# Side-chain swaps in an antibody Fv modelled against elongation factor Tu

The target was elongation factor Tu from Kosakonia, possibly a single domain of it: MRKIYASIKLLDKENGGRASPIPPVQFRCLLLFAGVKELSAYPYDCRIFFEEGDKGVDPGEEIDNVPIAFLSPEKIFPYIQVGTSFTIRDGKIIGDGVITSIDSCI

Starting Fv, with heavy (HC) and light (LC) chains each numbered sequentially: VH: QVHLQQSGAELLRPGTSVKMSCKASGYTFTNYFIGWTKQRPGHGLEWIGDIYPGYDYINYNEKFKGKATLTADKSSSTAYMQFSSLTSEDSAIYYCARTTMLDGRYLITDYWGQGTSVTVSS VL: DIILTQDELSNPVTSGESVSISCRSSKSLYHEVFGNELNWFLQRPGQSPQLLIYLASKRFSGVSDRFSGSGSGTDFTLEISRVKAEDVGVYYCQQSLYFPPTFGGGTKLEIK

Backbone model:
């Protein structure tokens, strides 16, 4: 099962982010890899996973080691690596992140 | 025992608004999505949107953006859907339904309300 | 939007027979992390839908083992063995992998 782990940081409300936390559920959003030429044309659908008992992510908060899975991993995984940056979008830009590890195993 | 109780049938004129309710019981209201689905006779089922109460996390089918407004009241464990600018095409049965996370990863829709019938007369 | 196509059953079913209901997707519903996010619902006459099968093949709690789901990718089947009067209604498949979630047009099961 292909997943990435990332450090993510959410914009606070004053800088245009969400007014409320990301809930501790399977959170659907889009990632834009603006610095990756092959991927920079449009954002990619993903789901952010939270473990049972996790809290959500507050506006302005940075959180490490967050697992993320993509709907089209075959289009993305050839071009990403540890240290690849992205923006996070849910109707608007709500934050950014950096890949901290890649799990290519089943 | 999970139960979703929806508000009663509505008979409305074109151009008006309607707000229907879905009262949840038997579980922790703020820990699950409540989704809304439209059923017109002979036209199957059409997903409108969902809300995760307590987090102001709302997702709309683009087709219903600007038409539907989803809200929730945590103190009464009640979700609401408001439709504006009603037309005859809005005549339908509207269901609320709960979505749960199984095994920490799979989102499934497991319980449905009884439906609210909306009739828009010309 | 993802289109789910369900065929009609050509005739009412004899009680005690088995029946297969098909669902075809315009795009593969298989995902290596999420599985086959294809669900089956039954709507009995005058009732709201109820969940039968999730993840293409998993029976929801309390659903009879006479119901069995199969398939992957674009082609899915709901099998109903030993059909009973209580099985009468409309069967909908639903995909939840791609946004927005979409339903098939439904397959009506009637018993003669």
């Amino acid at each position: 099962m292909r997943k990435i782990y990332a450090s993510i940081k959410l914009l606070d409300k004053e800088n245009g982010g969400r007014a409320s936390p990301i809930p501790p559920v399977q959170f659907r959003c889009l990632l834009l890899f603006a610095g990756v030429k092959e991927l920079s044309a449009y954002p990619y659908d993903c789901r952010i996973f939270f473990e049972e008992g996790d809290k959500g992510v507050d506006p302005g908060e940075e959180i490490d080691n967050v697992p993320i899975a993509f709907l089209s991993p075959e289009k993305i995984f050839p071009y990403i690596q540890v240290g690849t940056s992205f923006t996070i979008r849910d109707g608007k830009i709500i934050g950014d992140g950096v890949i901290t590890s890649i799990d290519s195993c089943i | 025992q999970v139960h979703l109780q929806q508000s009663g049938a509505e008979l409305l004129r074109p151009g008006t608004s309607v707000k229907m309710s879905c009262k949840a019981s038997g579980y922790t209201f703020t820990n699950y999505f409540i989704g809304w689905t439209k059923q017109r006779p002979g036209h199957g089922l059409e997903w409108i949107g969902d809300i995760y109460p307590g987090y102001d996390y709302i997702n709309y089918n683009e087709k219903f953006k600007g038409k539907a407004t989803l809200t929730a009241d945590k103190s009464s464990s009640t979700a609401y859907m408001q439709f504006s600018s009603l037309t005859s095409e809005d005549s339908a049965i509207y269901y609320c339904a709960r979505t749960t996370m199984l095994d920490g990863r799979y989102l499934i829709t497991d319980y449905w309300g009884q439906g609210t019938s909306v009739t828009v007369s010309s | 939007d993802i289109i789910l196509t369900q065929d009609e059953l050509s005739n009412p079913v004899t009680s005690g027979e088995s029946v297969s209901i098909s669902c075809r997707s315009s795009k593969s519903l298989y995902h290596e992390v999420f599985g086959n996010e294809l669900n089956w619902f039954l709507q009995r006459p005058g009732q709201s839908p109820q969940l039968l099968i999730y993840l293409a093949s998993k029976r929801f709690s309390g659903v009879s083992d006479r119901f069995s789901g199969s398939g992957s990718g674009t082609d899915f089947t709901l099998e109903i063995s030993r059909v009973k009067a209580e099985d009468v209604g409309v069967y909908y498949c639903q995909q939840s992998l791609y946004f927005p979630p979409t339903f098939g047009g439904g397959t009506k099961l009637e018993i003669k």

Every structure and effect reported here came from computational prediction of the complex, and none was measured.

## 1. LC p.Leu97Gln

The backbone of LC Leu97, in CDR-L3, hydrogen-bonded to target Arg28 and Arg47. Swapping it for glutamine was predicted to be highly damaging. Gln97 bonded to Arg47 through both backbone and side chain but lost Arg28. Leucine may have positioned the loop in a way that an extra polar contact could not replace.

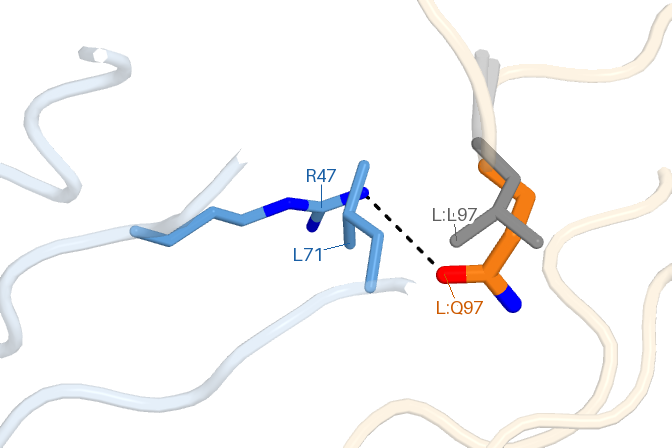
LC p.Leu97Gln near target Arg47 and Leu71, with the old side chain gray, the new one orange and target residues blue. Only one of the repeated predictions is pictured each time, with dashes for its possible hydrogen bonds; the discussion ignores those that don't recur across predictions.

## 2. HC p.Tyr57Ile

In CDR-H2, HC Tyr57 lay against target Pro23 and Phe27 and hydrogen-bonded to the Arg28 backbone. The modelled interface deteriorated sharply with isoleucine, and the mutant could not be placed reliably. A short, nonpolar side chain probably could neither reach as far nor supply a polar contact in return.

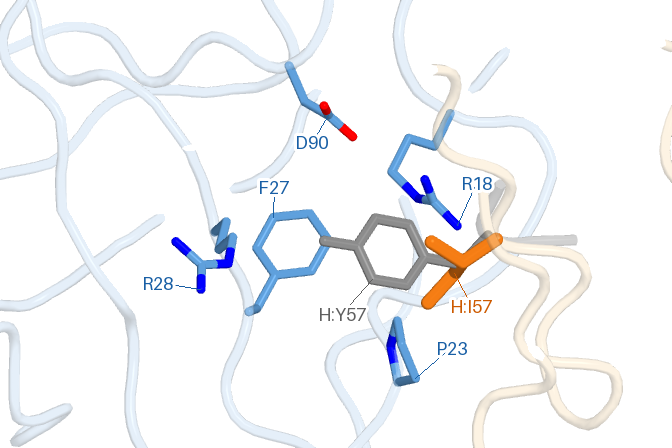
HC p.Tyr57Ile laid onto the earlier pose, near target Pro23, Phe27 and Arg28.

## 3. LC p.Glu32Asp

LC Glu32 of CDR-L1 rested on target Met1 and Arg2, forming a salt bridge with Arg2 and a hydrogen bond to its backbone. Aspartate was predicted to be advantageous, and this mutant became the working design. Asp32 gave up the packing but kept the polar interactions, perhaps because a shorter side chain held the same charge in place with less flexibility.

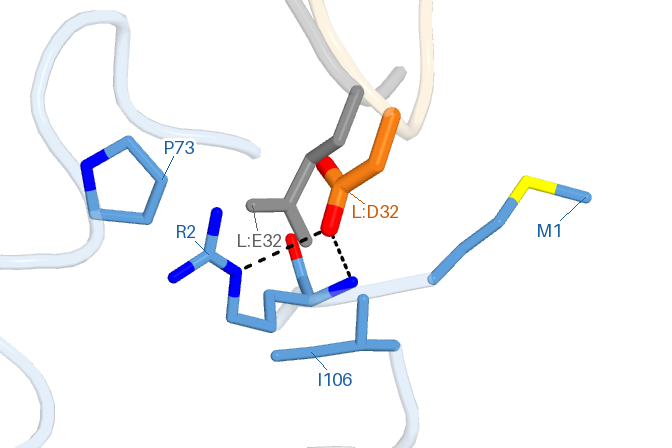
LC p.Glu32Asp beside target Met1 and Arg2.

## 4. LC p.Leu97Pro

In the working design, LC Leu97 touched target Leu71 and bonded to Arg47 through its backbone. Proline was predicted to be deleterious. It retained that bond but left Leu71, while LC Glu37 and Ser96 lost their links to Arg47. Despite new packing on target Phe49 and Lys3 elsewhere, the rigid ring seemed to disturb the arrangement around Arg47.

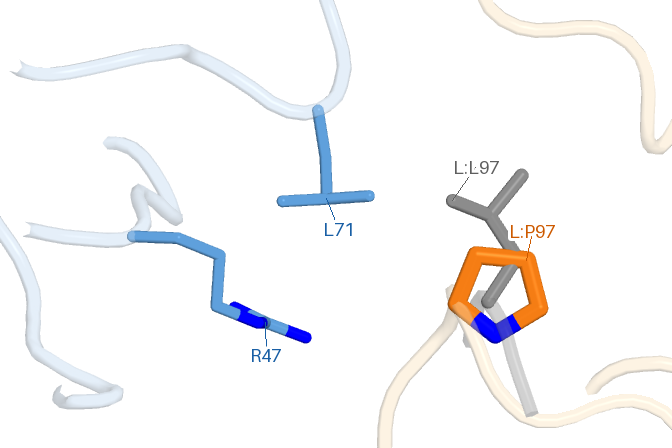
LC p.Leu97Pro with target Arg47 and Leu71.

## 5. LC p.Ser96Ile and LC p.Pro101Ala

Within CDR-L3, the LC Ser96 backbone hydrogen-bonded to target Arg28 and Arg47, whereas LC Pro101 had no consistent target contact. The modelled interface improved, and both swaps entered the working design. Ile96 kept only the Arg28 bond, Ala101 stayed clear of the target, and LC Leu97 regained Arg28, although HC Leu107 left target Gln26. A change in loop shape was plausible, but neither swap could be credited alone.

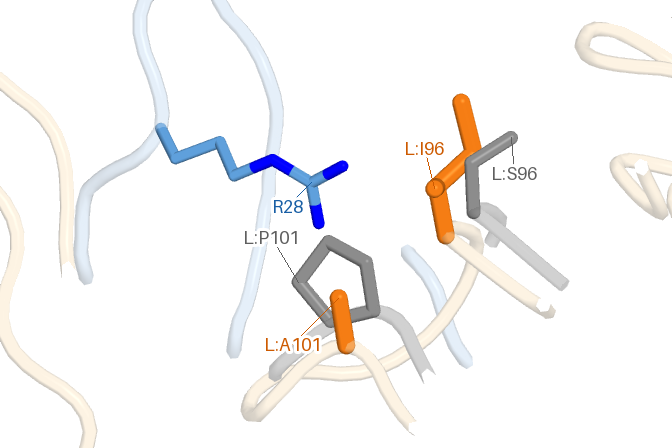
LC p.Ser96Ile and p.Pro101Ala near target Arg28.

## 6. LC p.Tyr98Phe

LC Tyr98, also in CDR-L3, leaned on target Leu71. Removing its hydroxyl was predicted to be neutral, and the working design kept tyrosine. Phe98 made the same contact, while HC Leu107 and LC Phe34 picked up target Gln26. The hydroxyl evidently added little to this nonpolar contact.

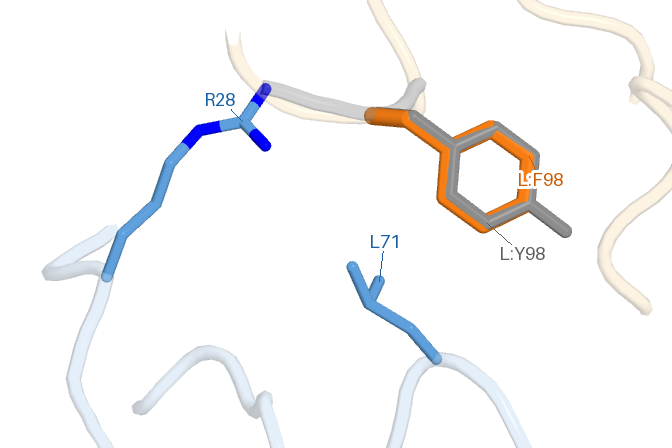
LC p.Tyr98Phe with target Arg28 and Leu71.

## 7. HC p.Tyr57Leu and LC p.Phe34Leu

HC Tyr57 now covered target Pro23, Val25 and Phe27 and still bonded to the Arg28 backbone. LC Phe34, in CDR-L1, sat against target Arg47, Phe49 and Ala69. The paired leucines were predicted to be strongly deleterious. Leu57 lost Val25 and Arg28, Leu34 lost Ala69, and LC Leu97 and Phe99 disengaged from Arg28. Smaller side chains probably covered these surfaces less well, though their separate costs were unresolved.

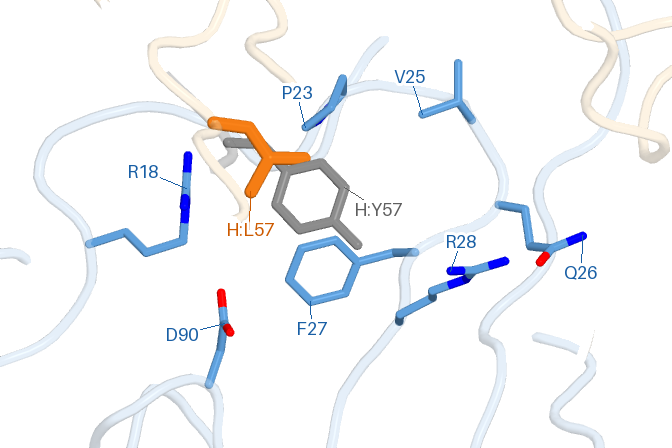
HC p.Tyr57Leu near target Pro23, Val25, Phe27 and Arg28.

## 8. HC p.Tyr55Asp

HC Tyr55 of CDR-H2 stretched along the target loop from Pro21 through Ile22 and Pro23 to Pro24, with its backbone bonded to Arg18. Aspartate was predicted to be severely damaging, and no dependable pose emerged. Proline rings pair well with aromatic faces, so a small, charged residue was probably a poor match.

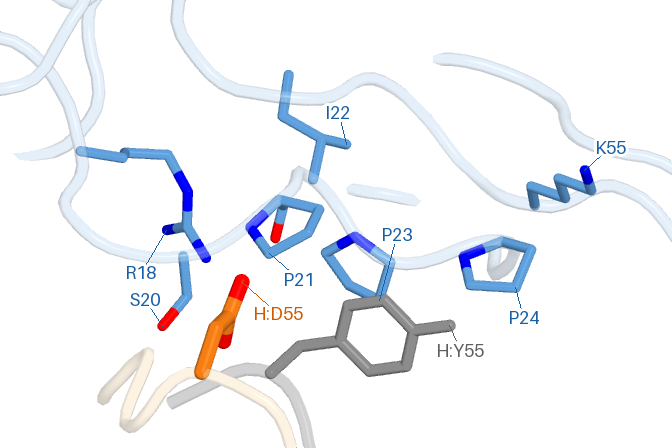
HC p.Tyr55Asp laid onto the earlier pose, beside target Arg18 and Pro21 to Pro24.

## 9. LC p.Phe34Ile and LC p.Tyr98Leu

These swaps replaced the LC Phe34 ring on target Arg47, Phe49 and Ala69 and the LC Tyr98 ring on target Leu71. A large deterioration of the modelled interface followed. Leu98 still touched Leu71, but Ile34 reached only Phe49. LC Ile96 and Leu97 lost their bonds to target Arg28, which instead formed a salt bridge with HC Asp50. The diminished packing pointed to position 34, without isolating it.

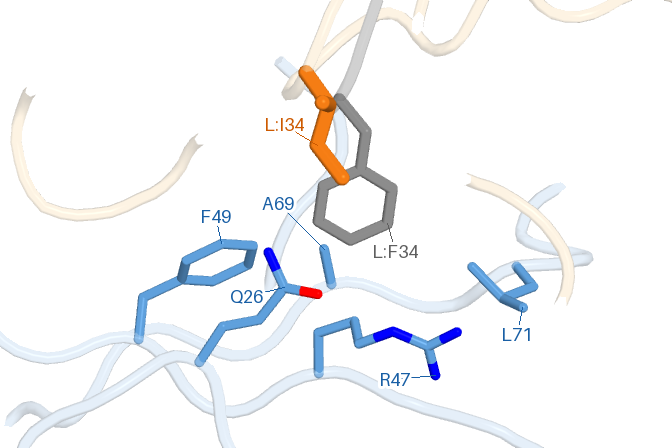
LC p.Phe34Ile near target Arg47, Phe49 and Ala69.

## 10. HC p.Tyr57Asp and LC p.Tyr98Leu

Before these swaps, HC Tyr57 engaged target Pro23, Val25, Phe27 and the Arg28 backbone, and LC Tyr98 touched target Leu71. The combination was predicted to be tolerated, with no real gain, and was not carried forward. Asp57 kept Pro23 and formed a salt bridge with target Arg18, while Leu98 stayed on Leu71. HC Tyr55 lost Arg18, and LC His31 lost target Phe70 and Leu71. The new charge pair, unavailable to isoleucine or leucine, may have offset the losses, along with added packing on target Gln26 and Pro73.

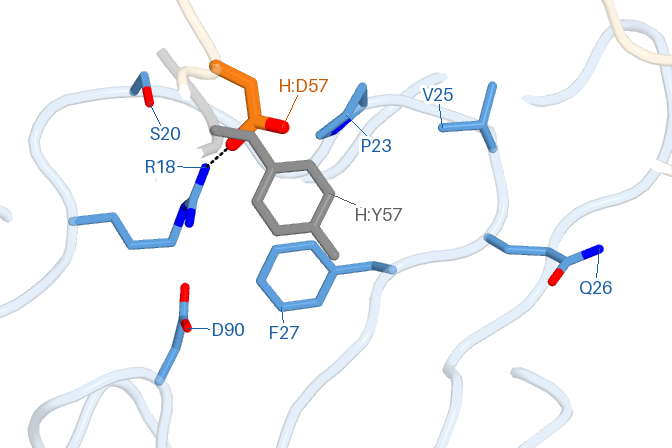
HC p.Tyr57Asp with target Arg18, Pro23 and Phe27.

## 11. HC p.Asp56Gln

HC Asp56, in CDR-H2, only grazed target Arg18 and Ser20. With glutamine, the modelled interface deteriorated. Gln56 was equally peripheral, HC Tyr55 gained a backbone bond to Ser20, and LC Phe99 left target Arg28. The contacts offered no clear explanation, although removing negative charge near Arg18 may have mattered.

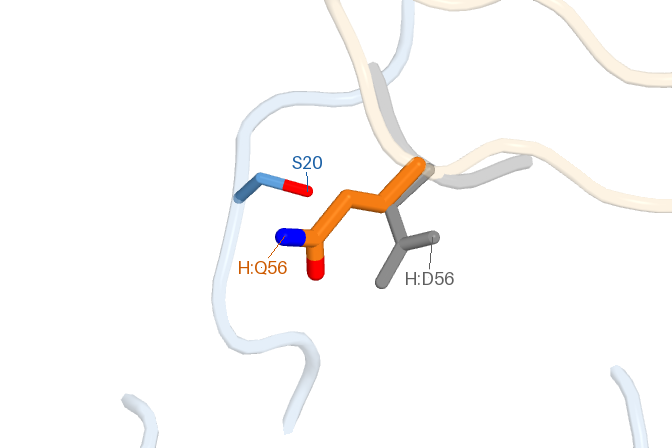
HC p.Asp56Gln near target Ser20.

## 12. LC p.Glu37Ser

LC Glu37 of CDR-L1 formed a salt bridge with target Arg47. Serine was predicted to be damaging. Ser37 made no lasting contact, LC Phe34 left target Phe49, and LC Ile96 and Leu97 released target Arg28. New packing on target Gln26 and Met1 did not compensate, suggesting that the salt bridge helped seat the light chain.

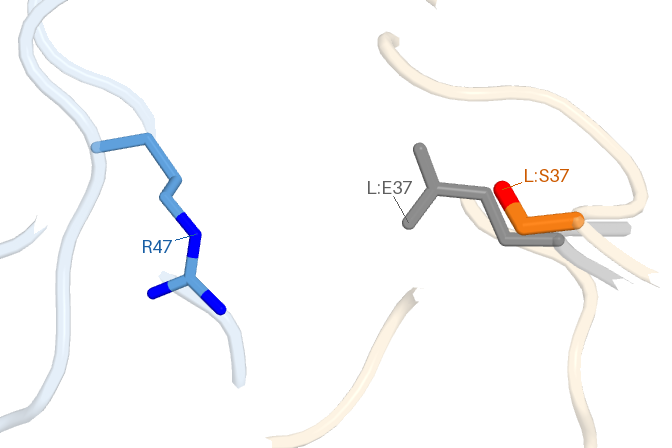
LC p.Glu37Ser with target Arg47.

## 13. HC p.Tyr55Gln and HC p.Tyr57His

Together, HC Tyr55 and Tyr57 covered target Pro21 to Val25 and Phe27, with hydrogen bonds to Arg18 and Arg28. Replacing both was predicted to be highly deleterious. Gln55 bonded to target Ser20, and His57 touched Phe27 and bonded to target Asp90. Neither packed on the prolines, and HC Tyr52 left Val25. The new polar contacts were apparently a poor trade for broad aromatic coverage.

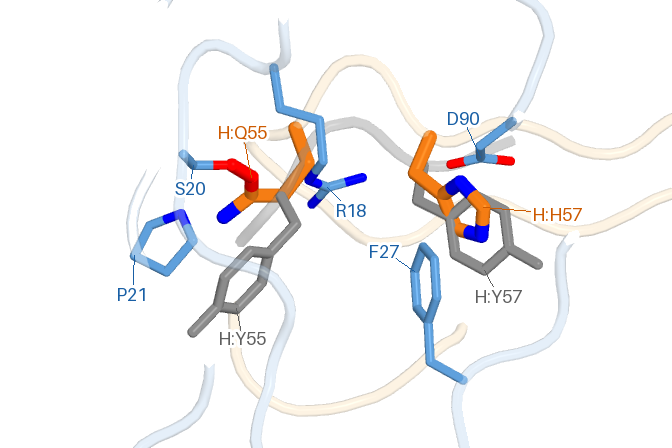
HC p.Tyr55Gln and p.Tyr57His, with the old binder laid onto the new pose, near target Ser20, Phe27 and Asp90.

## 14. HC p.Leu107Tyr

HC Leu107, in CDR-H3, had no consistent target contact in the working design. Tyrosine was predicted to be beneficial and was carried forward. Tyr107 packed against target Gln26 and hydrogen-bonded to its backbone, although LC Val33 lost target Phe49. The longer, hydroxyl-bearing side chain probably secured a site that leucine had reached only in some designs.

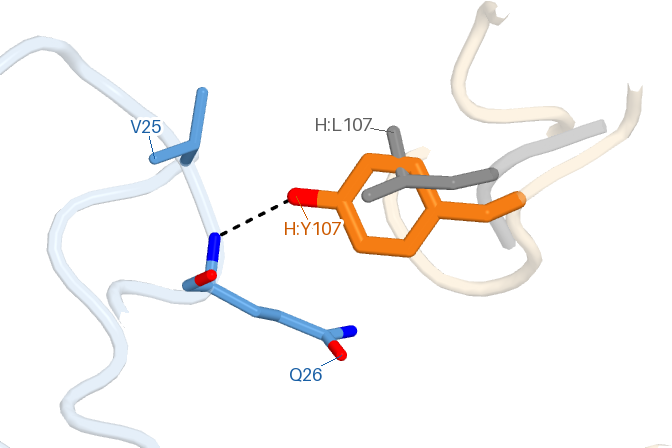
HC p.Leu107Tyr beside target Val25 and Gln26.

## 15. LC p.Phe34Gly

LC Phe34 still rested on target Arg47, Phe49 and Ala69. On swapping it for glycine, the modelled interface deteriorated drastically, leaving the pose uncertain. Glycine removed the side chain and may also have loosened the loop. This single swap supported the importance of the ring, as the leucine and isoleucine double mutants had suggested.

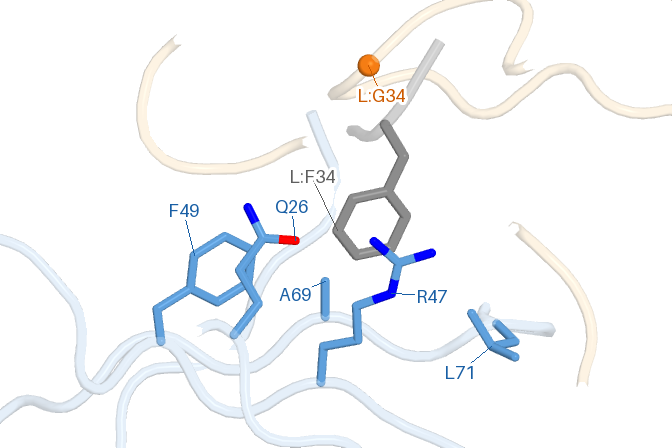
LC p.Phe34Gly laid onto the earlier pose, near target Arg47, Phe49 and Ala69.

## 16. HC p.Tyr107Glu

HC Tyr107 lay against target Gln26 and bonded to its backbone. Glutamate here was predicted to be deleterious. Glu107 exchanged Gln26 for a salt bridge with target Arg28, while HC Tyr57 lost Arg28 and Val25, and LC Phe99 also lost Arg28. HC Met101 picked up Gln26, but the new charge seemingly competed for an arginine that was already well engaged.

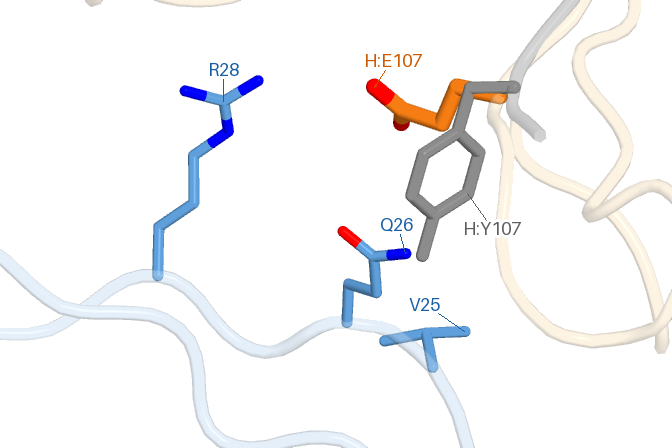
HC p.Tyr107Glu with target Val25, Gln26 and Arg28.

## 17. LC p.Ile96Met

LC Ile96 hydrogen-bonded to target Arg28 through its backbone. The methionine mutant was predicted to be damaging, and the working design was left unchanged. Met96 kept the same bond, so the contacts did not explain the result. Branched isoleucine may have supported the loop better than flexible methionine.

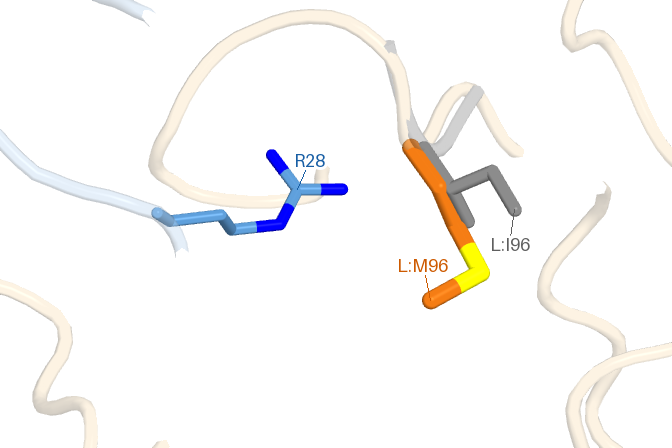
LC p.Ile96Met near target Arg28.

## The best design and what the target favored

The best design was mutant 14, which combined LC p.Glu32Asp, p.Ser96Ile and p.Pro101Ala with HC p.Leu107Tyr. Its interface was confidently modelled and was predicted to be far better than that of the starting Fv.

Final sequence: VH: QVHLQQSGAELLRPGTSVKMSCKASGYTFTNYFIGWTKQRPGHGLEWIGDIYPGYDYINYNEKFKGKATLTADKSSSTAYMQFSSLTSEDSAIYYCARTTMLDGRYYITDYWGQGTSVTVSS VL: DIILTQDELSNPVTSGESVSISCRSSKSLYHDVFGNELNWFLQRPGQSPQLLIYLASKRFSGVSDRFSGSGSGTDFTLEISRVKAEDVGVYYCQQILYFPATFGGGTKLEIK

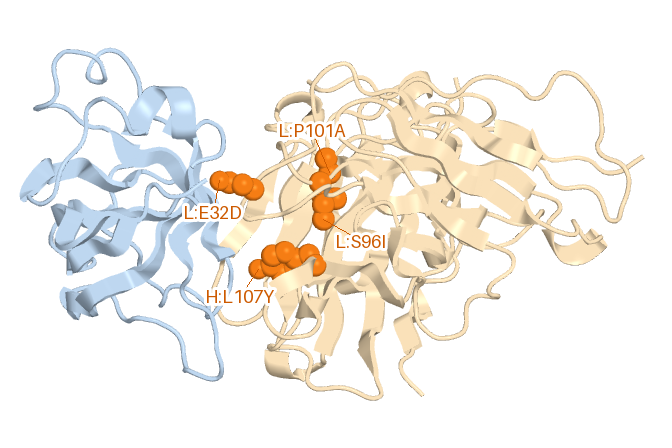
The whole final complex, with the target pale blue, the binder pale orange and side chains that differ from the start as orange spheres.

The predictions favored aromatic side chains at the main packing sites: HC Tyr55 and Tyr57 along target Pro21 to Phe27, HC Tyr107 on Gln26, and LC Phe34 across Arg47, Phe49 and Ala69. They also favored acidic partners for particular target arginines, with the short LC Asp32 at Arg2 and LC Glu37 at Arg47. In CDR-L3, which bonded to Arg28 and Arg47 through its backbone, the preferred residues were LC Ile96 and Leu97, accompanied by Ala101. LC position 98 appeared more permissive, with other hydrophobic side chains maintaining contact with target Leu71.

The predictions argued against shrinking LC Phe34, making HC position 55 small or polar, and putting an aliphatic residue at HC position 57, where aspartate had been tolerated in one combination. Removing the charge at HC Asp56 or LC Glu37 was also disfavored, as were glutamine or proline at LC position 97 and methionine at 96. New hydrogen bonds and salt bridges were generally not favored when they displaced aromatic packing or the existing contacts with target Arg28.